The starting design was a 94-residue minibinder that lay with its first helix and second strand against a mostly helical patch of its target, an RCK N-terminal domain-containing protein from Bacteroidota. Every structure and every effect on binding described here came from computation, not experiment.

Target sequence: MKKFEILLVVKSTAPVIEKLKNHNNINIHLANDEEQAIDQMSARNIDIIVYEGSADFSLRNKLKSLKTILRPDAEIVEYDERNLNALPDDLKMAMEKINSKYDGMPKFFEGPELD

Starting binder: NPEAVRVRVSPLEEPPDEPPVRAREEEDEDRVRLQLVLVHELGGTRLRIDIEVERPPGMSREEFRRLRNEAVLFLVDALQAFEAAVEEERRRRQ

Structure prediction before any mutation:
Amino acid sequence: MKKFEILLVVKSTAPVIEKLKNHNNINIHLANDEEQAIDQMSARNIDIIVYEGSADFSLRNKLKSLKTILRPDAEIVEYDERNLNALPDDLKMAMEKINSKYDGMPKFFEGPELD
Amino acid sequence: NPEAVRVRVSPLEEPPDEPPVRAREEEDEDRVRLQLVLVHELGGTRLRIDIEVERPPGMSREEFRRLRNEAVLFLVDALQAFEAAVEEERRRRQ
């Protein structure tokens, strides 16, 4: 089963992981600074990058630049620690956006008649 | 080691049809190639930055990974500097 690869850039993981633990369509990869984020983006085909919207401005800008350089097709989801209940819906929207891109692509079908 | 990292900055002669900033990465065991294309939306600057990082004999894979990460951070700095320059030029034209 293919799952979405999530890079979660956080200093404290427990509240976010707890919110997402019952979602079986994702794999979560962790980073707590830009160097670890580079390592994860380089080693894995990251689909969604998640970080707190109130995080340090320098880190947020670096993550956006890293996304552009290493994983241009990835989506960014910023969350608010004070409204963490919105995160699952925000992730679902990002996943739908990613799936929408694939629906628009040409496909080859294996059928009785390969047109 | 200047032979491990090669940087080339080239003008981009044809305007791209797509986003003004794009990048590409190609990596194997001993070589990483990074490309960043920067296009000023007002038509002023069109650049391509190519970085090749090649692991020399004797360098561990961990040392090579760190060298690669440094090359990525150089491109981050270049992208941010370019974006700042674009913003400054836009402000002057008002």

On the binder's helix, Val72, Leu73, Leu75, Val76 and Leu79 covered the target's Ile38, Ser65, Leu66, Thr68, Ile69 and Leu70, while Arg65, Arg68 and Asn69 made polar contacts with target Asp39 and Ser42. From the strand, Val21 and Ala23 rested on target Thr68 and Ile69. Each candidate was built from, and compared with, the best design so far, called the template.

Owing to the substitution of glutamate 27 to glutamine, the predicted complex strengthened. The strand glutamate had no steady partner, whereas glutamine hydrogen-bonded to the backbone of target Ser42, although binder Arg68 lost its own bond to that serine. An amide can donate a hydrogen bond where a carboxylate cannot, which may explain the gain. This candidate became the template.

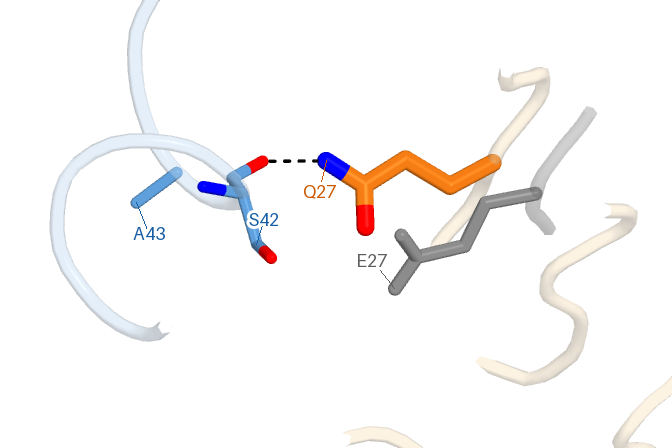
Glutamate 27 to glutamine beside target Ser42 and Ala43, with the old side chain gray, the new one orange and target residues blue. These views use one predicted model apiece and draw its polar contacts as dashes; the text follows the consensus of the predictions, so the two can differ.

In silico, the variant with leucine 75 to tryptophan and glutamate 83 to serine fell far below the template in affinity. Leu75 had rested on target Ile69, and Glu83 had grazed target Ser65. Neither replacement kept a steady contact, and the binder sat differently. The bulky indole may not have fitted, though its effect was not isolated.

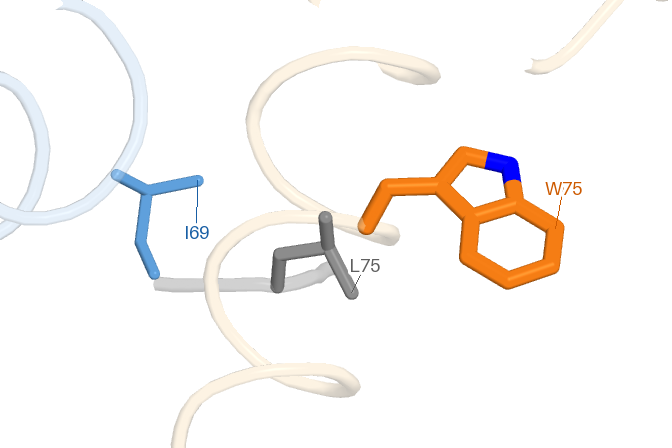
Leucine 75 to tryptophan near target Ile69.

For leucine 36 to tryptophan with glutamine 80 to histidine, the predicted binding verdict was much worse. Binder Leu36, on the third strand, had only brushed target Ile69, as helical Gln80 had target Asn61, Lys62 and Ser65. The variant could not be placed reliably, and those faint contacts did not explain why.

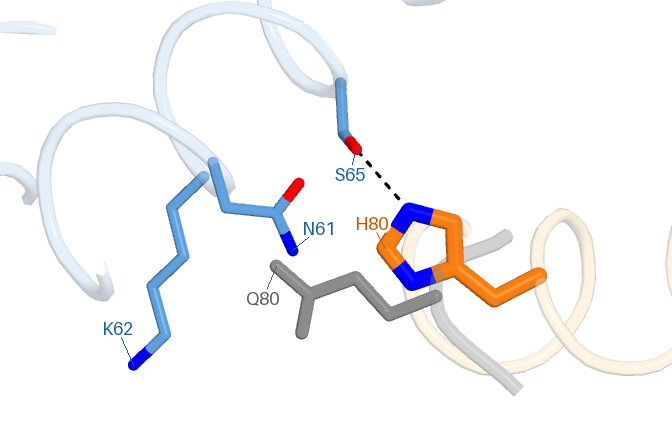
Glutamine 80 to histidine near target Asn61, Lys62 and Ser65.

With glutamate 25 to glutamine and arginine 65 to leucine, the modelled complex grew stronger. Two salt bridges disappeared, from binder Glu25 to target Arg71 and from binder Arg65 to target Asp39, as did binder Asn69's hydrogen bond to Asp39. Leu65 found no partner, but Gln25 lay against target Leu70 and bonded to its backbone, while Gln27 shifted its bond to the side chain of target Ser42. The closer fit along the strand seemed to outweigh the lost charge pairs, and both substitutions entered the template.

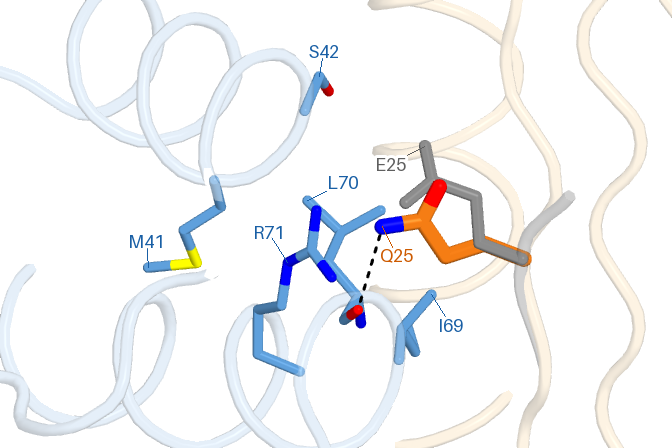
Glutamate 25 to glutamine among target Ser42, Leu70 and Arg71.

The computed affinity of the candidate with alanine 23 to valine and valine 76 to tyrosine declined steeply. Ala23 had sat on target Ile69, and Val76 on target Ser65, Leu66 and Ile69. No dependable binding arrangement emerged. Both substitutions added bulk to closely packed positions, so crowding by either was plausible.

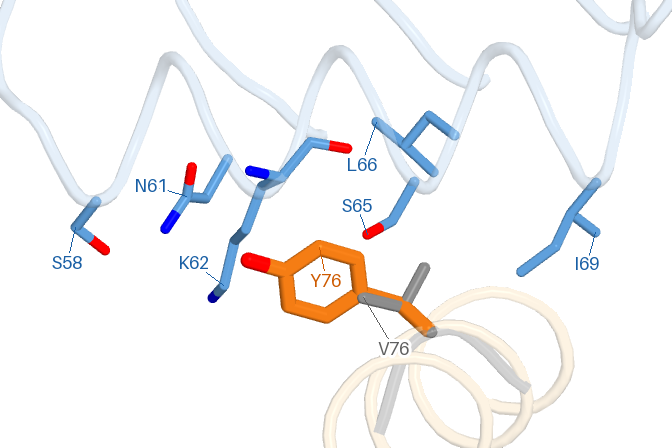
Valine 76 to tyrosine, laid onto the earlier design's pose, near target Ser65, Leu66 and Ile69.

The predicted verdict on arginine 68 to leucine with leucine 79 to proline was that binding worsened greatly. Binder Arg68 had formed a salt bridge with target Asp39 and leaned on Ser42, and Leu79 had covered target Ser65, Thr68 and Ile69. The model found no reliable placement. Leucine cannot pair with a charge and proline disrupts helices, so either could have been responsible.

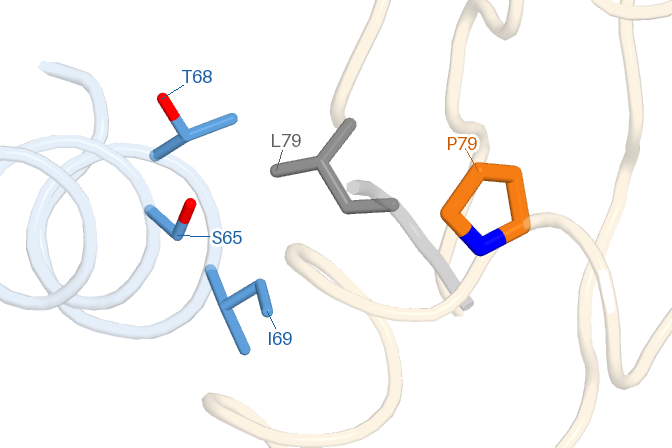
Leucine 79 to proline, laid onto the earlier design's pose, near target Ser65, Thr68 and Ile69.

Owing to leucine 79 to arginine alone, the predicted complex weakened sharply. Leucine's packing on target Ser65, Thr68 and Ile69 gave way to an uncertain binding mode. Arginine suits helices, so the likelier problem was a long, charged side chain on a surface that favored a nonpolar one.

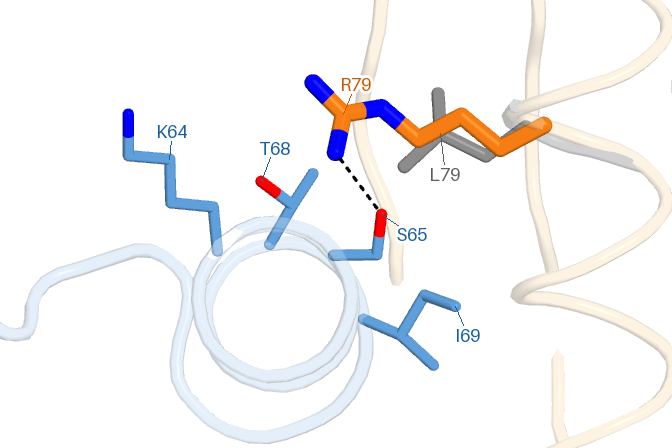
Leucine 79 to arginine near target Lys64, Ser65, Thr68 and Ile69.

In silico, glutamine 25 to histidine with proline 56 to leucine left affinity on par with the template. Histidine gave up the backbone bond to target Leu70 but lay against both Leu70 and Ser42, and binder Gln27 lost its bond to Ser42. Loop position 56 had no steady contact either way. Ring packing may have offset the lost hydrogen bonds, and the template was kept.

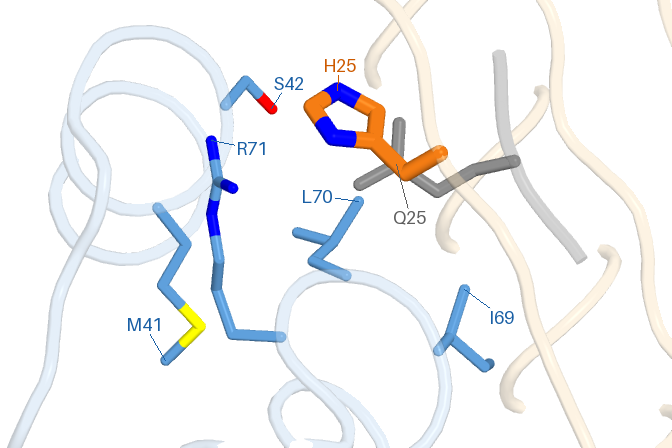
Glutamine 25 to histidine among target Ser42, Leu70 and Arg71.

For glutamine 27 to asparagine with glutamine 80 to lysine, predicted binding was steady. Asn27 still touched target Ser42, now bonding to its backbone, while Lys80 lost glutamine's hydrogen bond to target Ser65. Binder Gln25 gained a bond to the backbone of target Met41, and binder Leu36 replaced Val76 on target Ile69. These exchanges apparently balanced, and neither substitution was retained.

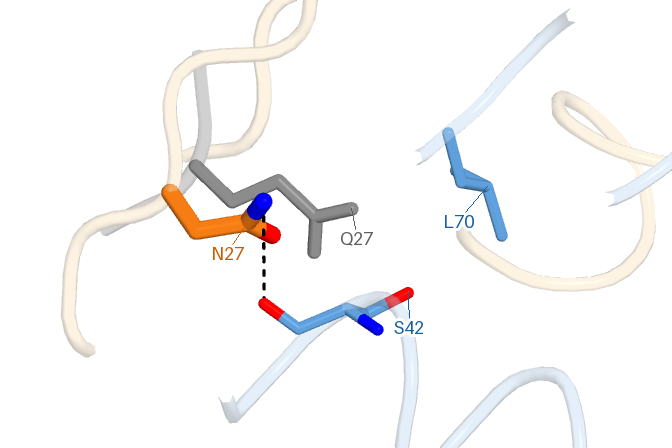
Glutamine 27 to asparagine near target Ser42 and Leu70.

With glutamine 27 to lysine and leucine 73 to valine, the modelled complex weakened. Lysine bonded to the backbone of target Ser42 but brought a positive charge close to target Arg71. The shorter Val73 scarcely reached target Ile38, and binder Gln25 no longer packed against target Leu70. Repulsion, looser packing or both could have accounted for the decline.

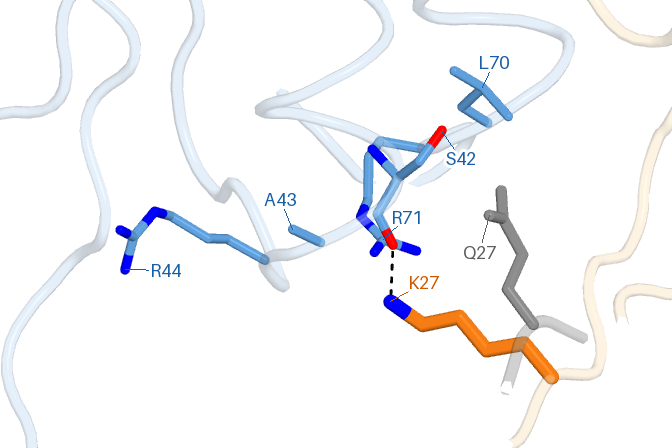
Glutamine 27 to lysine near target Ser42, Leu70 and Arg71.

The variant with arginine 24 to histidine and glutamine 27 to phenylalanine matched the template in computed affinity and was not adopted. Strand position 24 lost only a marginal contact with target Ile69. Phe27 rested on target Ser42 without a hydrogen bond, suggesting that packing could stand in for bonding there.

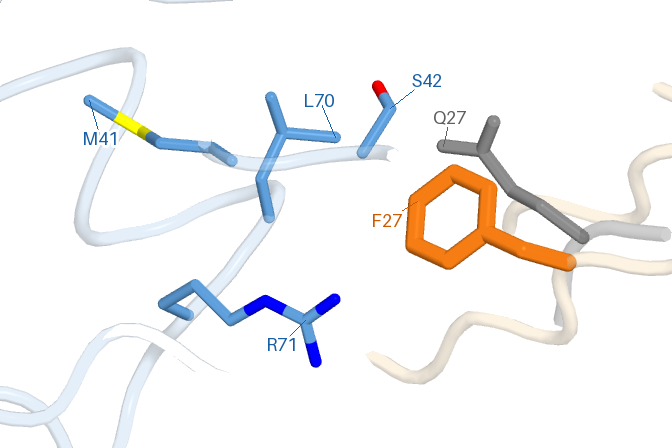
Glutamine 27 to phenylalanine near target Met41, Ser42, Leu70 and Arg71.

The predicted verdict on alanine 23 to glutamate was far worse binding. Alanine had fitted against target Ile69, but the binder now shifted, with glutamate touching target Phe109 and Gln25 losing its backbone bond to target Leu70. A larger, charged group was probably hard to bury against the isoleucine.

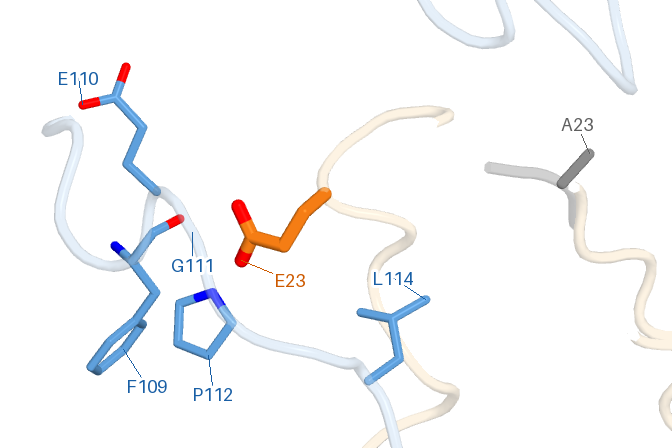
Alanine 23 to glutamate, with the old binder laid onto the new pose, near target Phe109, Glu110 and Pro112.

Owing to glutamine 25 to glutamate together with valine 72 to leucine, the predicted complex became much weaker. Glu25 lost the backbone bond and hardly touched target Leu70. Leu72 met target Ile38 and Leu70 as valine had, but binder Gln27 came away from target Ser42, and Val76 from target Ile69. The larger leucine may have propped the interface open, though the restored charge could also have contributed.

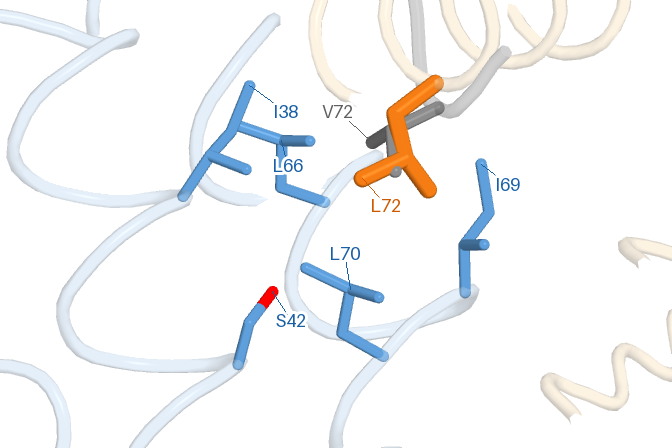
Valine 72 to leucine among target Ile38, Leu66, Ile69 and Leu70.

In silico, affinity for the candidate with alanine 4 to threonine and phenylalanine 64 to leucine declined relative to the template. Neither the loop position nor the helix position had a steady target contact before or after. Binder Gln25 nevertheless lost its hold on target Leu70, and Gln27 its bond to target Ser42, so the effect was presumably indirect.

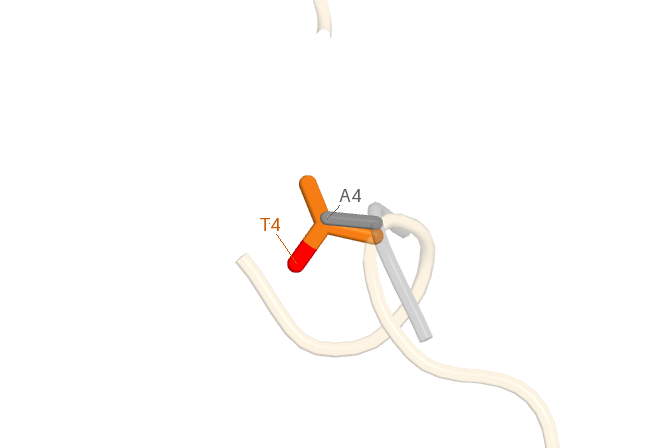
Alanine 4 to threonine, with the old binder laid onto the new pose and no target residue close enough to be drawn.

For alanine 23 to glutamate combined with valine 72 to isoleucine, predicted binding worsened severely. Ile72 kept valine's contacts with target Ile38 and Leu70, but position 23 left target Ile69, the binder shifted and Gln25 parted from Leu70. Glu23 had been very damaging alone, so little could be concluded about isoleucine.

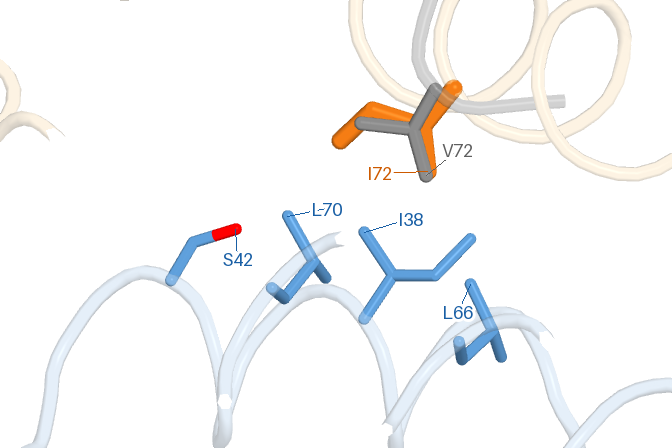
Valine 72 to isoleucine among target Ile38, Ser42, Leu66 and Leu70.

With glutamine 25 to tryptophan and leucine 73 to asparagine, the modelled complex strengthened. Tryptophan kept the backbone bond to target Leu70 and spread across target Ser42, Leu70 and Arg71, while binder Gln27 lost its side-chain contacts with Ser42. Asn73 traded packing on target Ile38 for hydrogen bonds to target Glu35 and Lys62, and binder Asn69 gained bonds to target Glu35 and Asp39. Both the broad ring and the polar network plausibly helped, and the pair was carried forward.

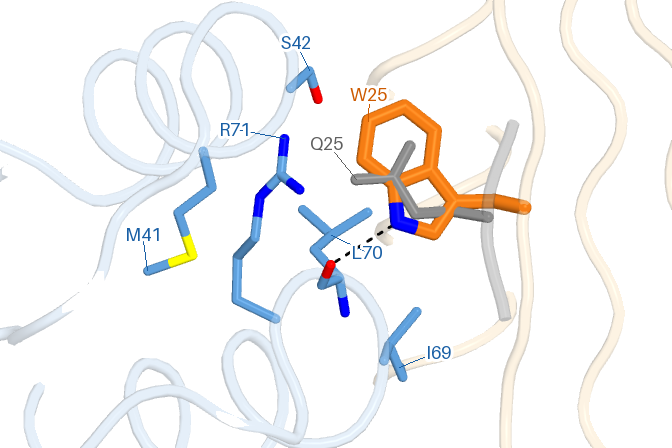
Glutamine 25 to tryptophan among target Ser42, Leu70 and Arg71.

The computed affinity of the valine 72 to tryptophan variant dropped far below the template's. The indole added target Ile69 to valine's contacts with Ile38 and Leu70, but the binder shifted, and its Leu75, Val76 and Leu79 all lost Ile69. One oversized residue appeared to have displaced three useful neighbors.

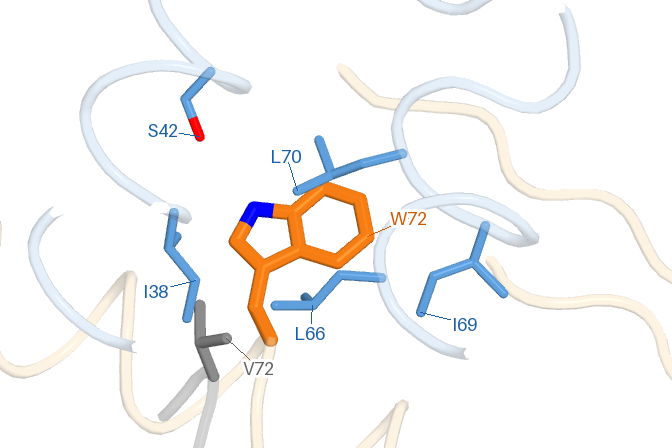
Valine 72 to tryptophan among target Ile38, Leu66, Ile69 and Leu70.

The best design overall carried glutamate 25 to tryptophan, glutamate 27 to glutamine, arginine 65 to leucine and leucine 73 to asparagine. It was predicted, with a confidently modelled interface, to bind far better than the start.

Final binder: NPEAVRVRVSPLEEPPDEPPVRARWEQDEDRVRLQLVLVHELGGTRLRIDIEVERPPGMSREEFLRLRNEAVNFLVDALQAFEAAVEEERRRRQ

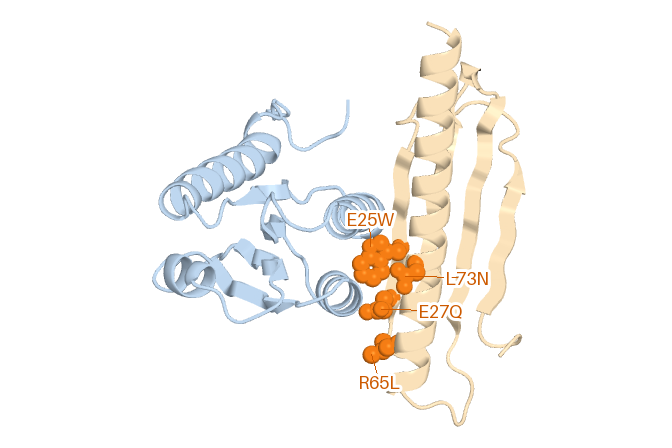
The whole final complex, with the target pale blue, the binder pale orange and side chains that differ from the start as orange spheres.

The predictions favored a snug nonpolar center over the target's Ile38, Leu66, Ile69 and Leu70, supplied by small binder residues at Ala23, Val72 and Val76 and by Leu75 and Leu79. Around it, they favored uncharged side chains on the binder's strand: tryptophan at 25, which both packed and bonded to the backbone of target Leu70, and glutamine at 27 beside target Ser42, where asparagine and phenylalanine also seemed tolerated. On the binder's helix, the preferred design used Arg68, Asn69 and Asn73 to engage target Glu35, Asp39 and Lys62, and Gln80 to bond to target Ser65. They argued against charge at binder positions 23 and 79 and a large ring at 72 and, less certainly because those substitutions came in pairs, against extra bulk at 75 or 76, proline within the helix and a positive charge near target Arg71.